# Designing a minibinder against TonB

The target is the energy transducer TonB from an unclassified Pedobacter.

Target sequence: MFTSVDEMPRCPGGMRKLSSFFDKVKYEGSYNNSGWQHKVDLTFVIDEKGCIINAGIDNKKTEEYSKLDLEYICAAKKMPKWKPAKCNGKVVPFKFSTTFSITPQ

Starting binder: NSEPSIEIDMVLKLKDGGTILAVSAYSSFSNRSAEFEVPIKGLSKEEIIDAAEEELRKRFPDPEEVEQIVLTMYMALPLALQFR

The two are predicted to dock like this:
């Protein structure tokens, strides 16, 4: 039996504001040449105070972070405090994870 | 031992005749997972998002949950747009 989240965490300013933090991420490579990055595994947590914590790249050591990885982490860290999530009336941390990869053919 | 989450995995499949975004989405809000594909070749960002949202509404009944999944997809979408 799973406990569902009662209230979703929310970025101030809603969808338009949230999306603006990631629209500025600069892609360093081209899909047609060398230096191409084919995968990004961004994760971060909205803690009980609404702060963004643990922003990082899954399954990768920090010394291996690419410029694109760092751009995504920087974008996540620029977000203001969020409204925290609630479960059973109590604030809880909430994790966001997004992975994008390209399968060349 | 884990906190509640939204977890999105997107794979861009580059094929003859089109480019397809395969999406796997999990949300703790409903404790549901879904997988679907959307075409992206020749489509605007808004058209790709609309197509994904249509698929998500079939699989997740709460409009707020769908909105949050779409926002999570949006974080990585700029990379996919380079292959339209």
């Amino acid at each position: 039996m799973f406990t569902s989240v009662d209230e979703m965490p929310r970025c101030p300013g809603g969808m338009r504001k949230l999306s603006s933090f990631f629209d500025k991420v600069k892609y360093e490579g081209s899909y047609n040449n060398s230096g191409w990055q084919h995968k990004v595994d961004l994760t971060f947590v909205i803690d009980e105070k609404g702060c963004i914590i643990n922003a990082g790249i899954d399954n990768k050591k920090t010394e291996e972070y690419s410029k694109l990885d760092l751009e995504y982490i920087c974008a996540a860290k620029k977000m203001p405090k969020w409204k925290p999530a609630k479960c059973n009336g109590k604030v809880v941390p909430f994790k966001f994870s997004t992975t994008f990869s390209i399968t060349p053919q | 031992n884990s906190e509640p989450s939204i977890e999105i995995d997107m794979v861009l499949k580059l094929k003859d005749g089109g480019t397809i975004l395969a999406v796997s989405a999990y949300s703790s809000f409903s404790n549901r997972s879904a997988e679907f594909e959307v075409p992206i070749k020749g489509l605007s960002k808004e058209e790709i998002i609309d197509a994904a949202e249509e698929e998500l509404r079939k699989r997740f009944p709460d409009p707020e949950e769908v909105e949050q999944i779409v926002l999570t997809m949006y974080m990585a979408l700029p990379l996919a747009l380079q292959f339209r």

Nothing here has been measured at the bench: the structures and all effects on binding are computed predictions.

## Variant 1

Problem: What does Q82N do to the starting design's binding?

Solution: Nothing notable; predicted binding holds steady. Q82, in the binder's second helix, only grazes target Y27, and the shorter asparagine does likewise. Such a marginal contact seems indifferent to the amide's reach. The starting design remains the running best.

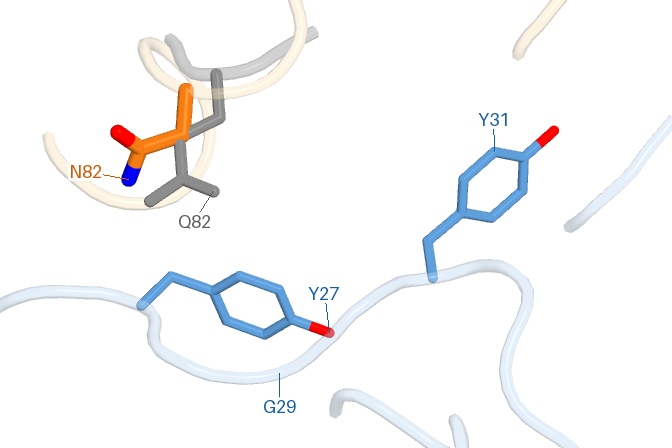
Q82N is shown with the old side chain in gray, the new in orange, and target Y27, G29 and Y31 in blue. These views use one predicted model apiece and draw its polar contacts as dashes; a bond that most other predictions lack is treated as absent in the text.

## Variant 2

Problem: If we make S5Q/M75V/Q82R, does binding suffer?

Solution: Yes, predicted binding suffers badly, and the variant is dropped. Beforehand, S5 in the binder's first strand rests against target K95, while helical M75 meets target F22 and F44. Valine may reach those rings less well, but the variant cannot be placed reliably, and any of the substitutions could be responsible.

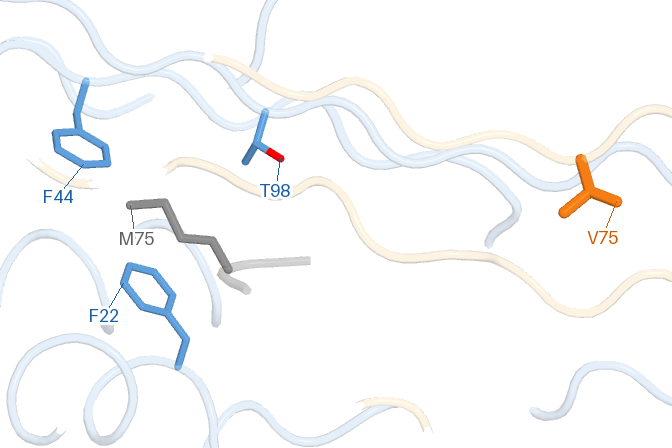
M75V is overlaid on the earlier pose, beside target F22, F44 and T98.

## Variant 3

Problem: Pick the word for binding with A80L: stronger or weaker?

Solution: Neither; the prediction is about equal. In the second helix, alanine touches target F100, and leucine reaches target I102 as well. However, binder L12 loses its contact with F100, so gain and loss may cancel. We keep the starting design.

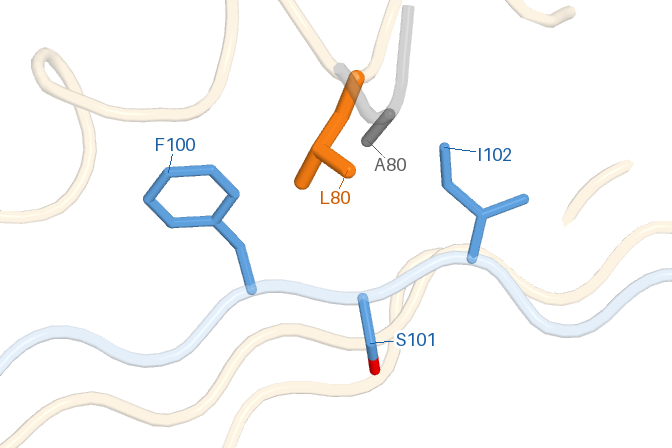
A80L appears with target F100, S101 and I102.

## Variant 4

Problem: Does A80T disrupt association with the target?

Solution: No, association is predicted to improve, and this becomes the running best. Threonine gives up alanine's contact with target F100 and finds no stable partner. Binder A76 moves from target F100 to T98, while binder M10 and L77 now meet F100. The benefit may therefore come indirectly, through repacking around that ring.

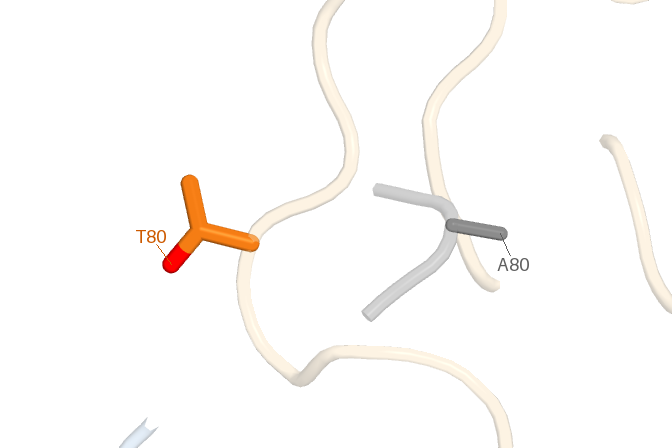
A80T is shown with the old binder overlaid on the new pose and no target residue near enough to draw.

## Variant 5

Problem: What does L21V/F29M/E67V do to binding?

Solution: It greatly weakens predicted binding and is discarded. In the running best, second-strand L21 touches target F100, loop residue F29 touches target M8, and helical E67 forms a salt bridge with target R10. Valine cannot supply that charge, but with several changes and no dependable structure, the cause stays open.

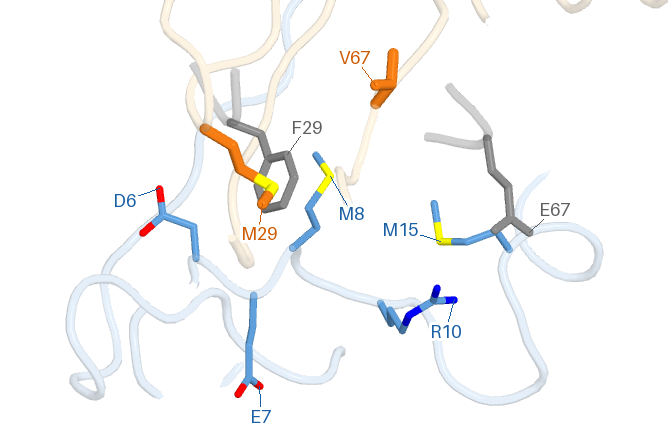
F29M and E67V are overlaid on the earlier pose, near target M8, R10 and M15.

## Variant 6

Problem: If we make D9A, does binding suffer?

Solution: No, it is expected to hold steady. D9, in the binder's first strand, hydrogen-bonds to target T99, which alanine merely brushes. That bond appears dispensable, or is offset by new packing between binder T72 and target T98. The running best keeps D9.

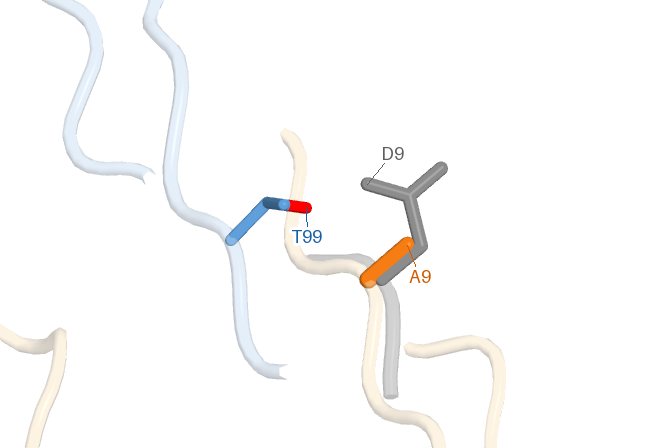
D9A is shown beside target T99.

## Variant 7

Problem: Is binding stronger or weaker with S5K/A76L/P78S?

Solution: Weaker, by prediction, so we leave it behind. Binder position 5 still meets target K95. In the second helix, position 76 trades target Y27, V40 and T98 for F100, and position 78 trades packing against target Y27 and F100 for a hydrogen bond to D23. The binder shifts, and its M10 and L12 lose hydrophobic contacts, which may outweigh new salt bridges to target R16.

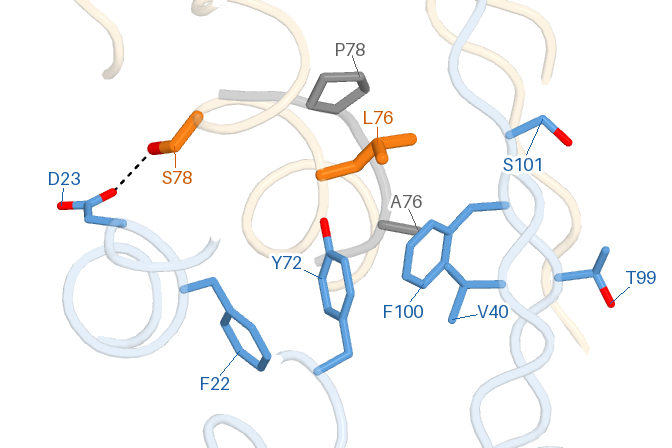
A76L and P78S appear with target residues including F22, D23, V40 and F100.

## Variant 8

Problem: Does E65I disrupt association?

Solution: Yes, modelled association weakens, and glutamate stays. E65, in the binder's second helix, just skims target M8, while isoleucine holds no lasting contact. The contacts do not explain the loss, though a greasy side chain may be poorly suited to this spot.

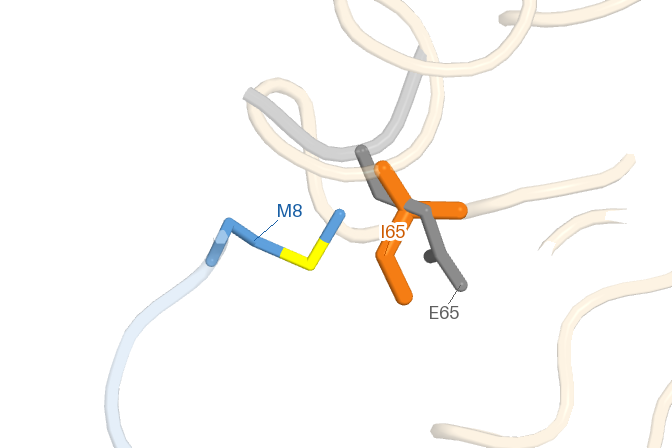
E65I is shown near target M8.

## Variant 9

Problem: What does Y74A do to binding?

Solution: Very little, according to the prediction. Y74, in the binder's second helix, lies against target S19 and hydrogen-bonds to D23; alanine does neither. New contacts elsewhere, including binder F29 with target P9 and F94, may compensate. The running best retains tyrosine.

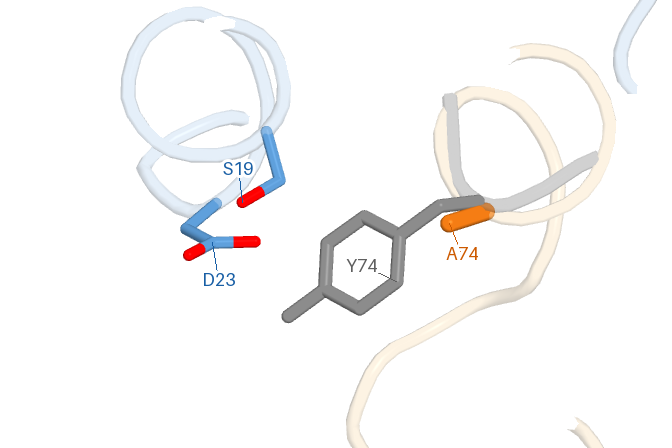
Y74A appears with target S19 and D23.

## Variant 10

Problem: If we make V11Q/L12W/T72D, does binding suffer?

Solution: Yes, computed binding falls sharply, and none is kept. In the binder's first strand, V11 scarcely meets the target, but L12 nestles against target F100 and I102. Helical T72 has a backbone hydrogen bond with target T98. A bulky tryptophan or a partly buried aspartate could be costly, but no trustworthy pose emerges to check either idea.

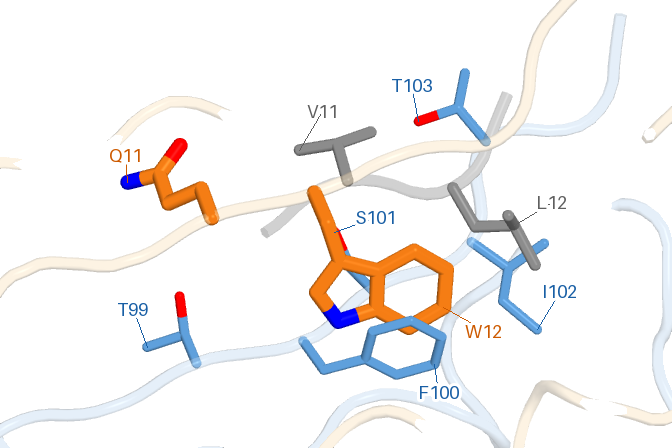
L12W and V11Q are overlaid on the earlier pose, along target T99 through T103.

## Variant 11

Problem: Which word fits binding with I6F/L14Y/M75I: stronger or weaker?

Solution: Much weaker, as modelled, so the running best stands. Beforehand, first-strand I6 contacts target M8, F94 and F96, and binder L14 contacts target Y31 and I102. Binder M75 meets target L18, F22 and F44. Larger rings might crowd the strand, but the variant's placement is uncertain and no substitution is tested alone.

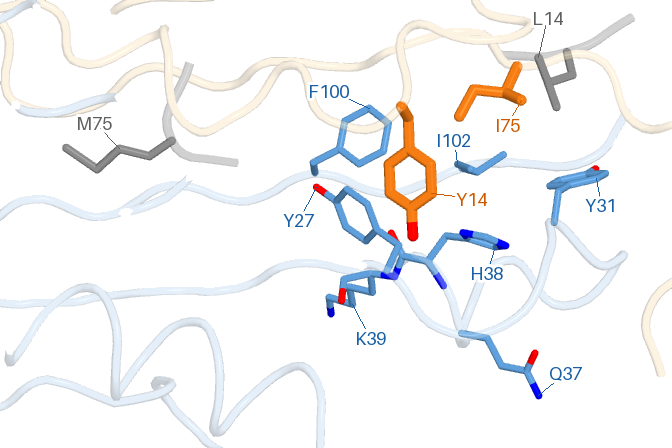
L14Y and M75I are overlaid on the earlier pose, with target residues including Y27, Y31, F100 and I102.

## Variant 12

Problem: Does I8L/L12Y/L79F disrupt association?

Solution: Yes, severely in the prediction, and we set it aside. Binder positions 8 and 12 keep their backbone bonds to the target's strand, tyrosine still meets target F100 and I102, and helical position 79 still touches target D23. Binder M10 loses target F100, and binder T72 swaps its bond with target T98 for packing. These modest differences hardly explain so large a drop.

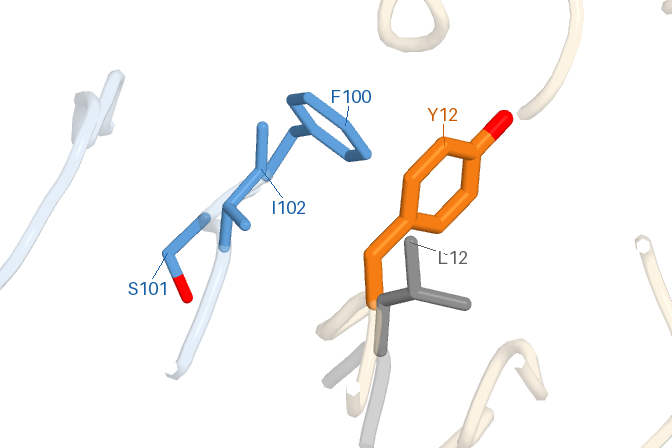
L12Y is shown against target F100, S101 and I102.

## Variant 13

Problem: What does E65V do to binding?

Solution: It weakens predicted binding and is not adopted. Like isoleucine, valine loses the faint contact with target M8. Both are hydrophobic and branched close to the backbone, so glutamate may serve better here through its charge or its greater ease in a helix.

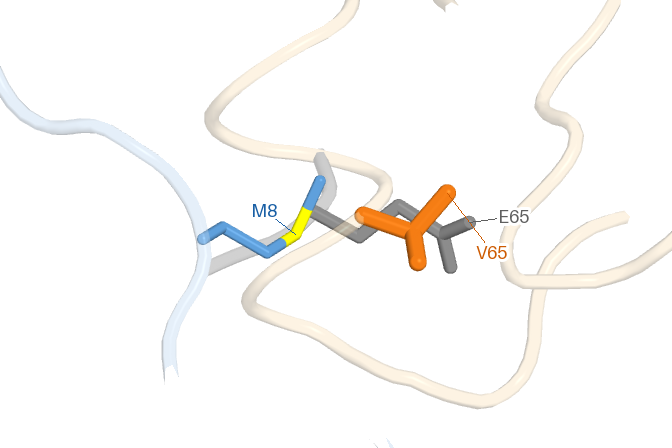
E65V is shown near target M8.

## Variant 14

Problem: If we make P4A/I8M/L71Y, does binding suffer?

Solution: Yes, it is predicted to suffer greatly, leaving the running best unchanged. Alanine preserves the binder loop's contacts with target F94 and K95, and helical Y71 reaches beyond target M15 to L18 and W82. But the binder shifts: its position 8 loses the backbone bond to target S97, and its I6 leaves target M8 and F96. Added helix contacts apparently cannot repay a loosened strand.

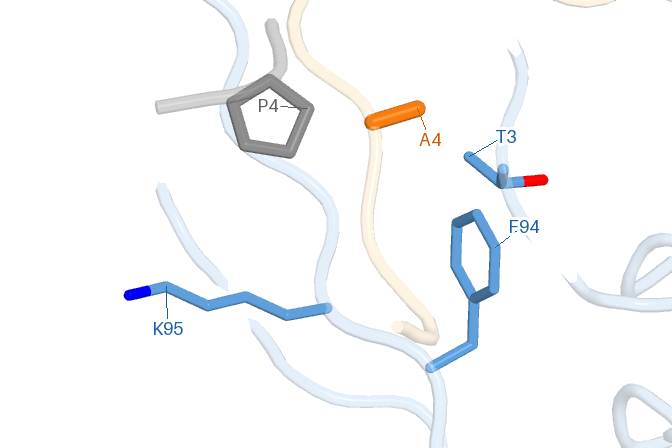
P4A appears near target T3, F94 and K95, with the old binder overlaid on the new pose.

## Variant 15

Problem: Pick the word for binding with S2P/S5E/M75I: stronger or weaker?

Solution: Stronger, by prediction, and all three enter the running best. Binder P2 now brushes target T3, while binder E5 makes a backbone bond with that residue and stays against target K95, whose charge may suit glutamate. Binder I75 keeps target F22 and exchanges L18 and F44 for L42, Y72 and F100. The pose shifts, bringing binder I8 against target F96. No substitution earns sole credit, and M75I also belongs to variant 11, so a poor combination need not condemn each member.

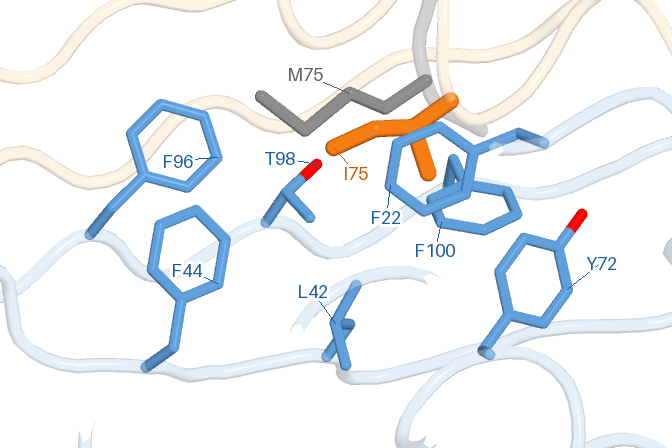
M75I appears among target residues including F22, L42, F44, Y72 and F100.

## Variant 16

Problem: Does S24A disrupt association?

Solution: Yes, computed association is far weaker, so serine stays. Neither residue, in the binder's second strand, has a steady target partner. Yet backbone hydrogen bonds vanish between binder I8, L12 and G17 and target T98, T103 and Q105, respectively. Perhaps the serine hydroxyl supports the fold that aligns them.

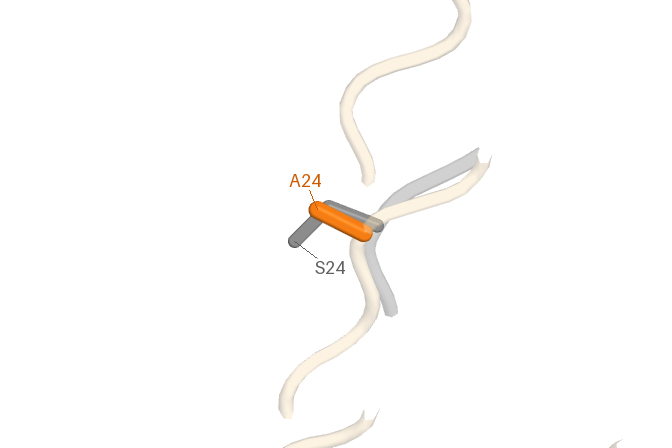
S24A is shown with no target residue close enough to draw.

## Variant 17

Problem: What does P4M/E46R/F83V do to binding?

Solution: It weakens predicted binding sharply and is rejected. The binder shifts, and its position 4 loses target T3. First-helix E46 pairs with target R16 and hydrogen-bonds to S19; arginine does neither and may be repelled. Binder F83, in the second helix, lies among target Y27, Y31, W36, I102 and P104, whereas valine reaches only Y31. Lost charge pairing and lost packing are both plausible causes.

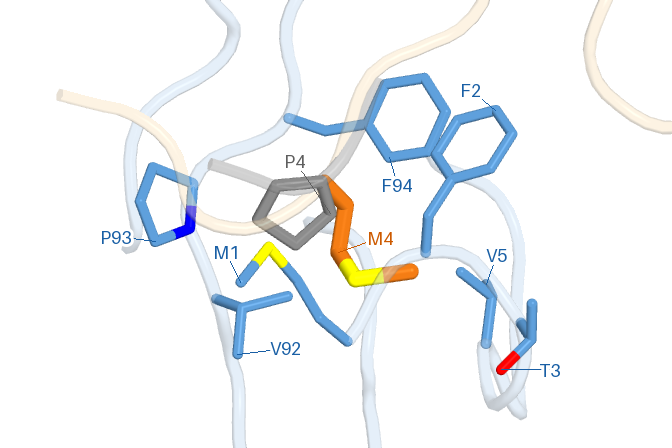
P4M appears with target residues including T3, V5 and F94.

## What TonB asks of a binder

The best design carries S2P/S5E/M75I/A80T and is predicted to bind far better than the start.

Final sequence: NPEPEIEIDMVLKLKDGGTILAVSAYSSFSNRSAEFEVPIKGLSKEEIIDAAEEELRKRFPDPEEVEQIVLTMYIALPLTLQFR

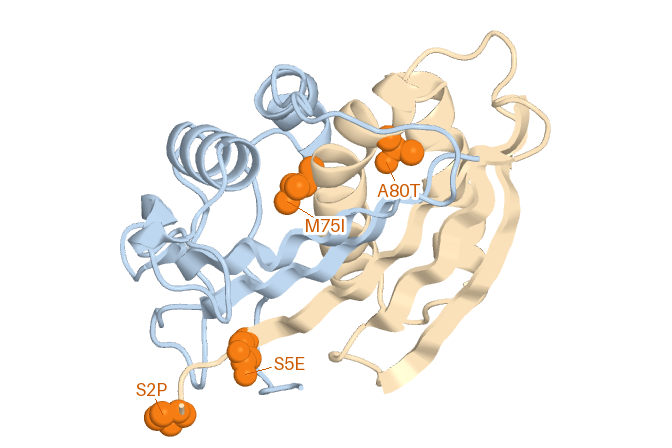
The whole final complex shows the target in pale blue and the binder in pale orange, with side chains that differ from the start as orange spheres.

The predictions favor a binder whose positions 4, 6, 8, 10 and 12 pair backbone to backbone with target K95 through T103, with isoleucines at 6 and 8 covering target F96. Alongside, the second helix supplies hydrophobic side chains: L71 against target M15 and W82, I75 against target F22 and F100, L79 against target Y27 and Y72, and aromatic F83 against target Y31 and W36. Charges complement this packing, with binder E64 and E67 facing target R10, binder E46 and D50 facing target R16, and binder K45 facing target D23. These assignments rest on modelled contacts and combined substitutions.

Single substitutions give cleaner evidence: the predictions favor threonine at binder position 80, serine at 24 and glutamate at 65, while tolerating D9A, Y74A and Q82N. They argue against branched hydrophobic residues at 65 and, less certainly, against bulkier side chains along the pairing strand, a positive charge at 46 or a small residue at 83. They also warn against treating a residue as free to change merely because it does not touch the target.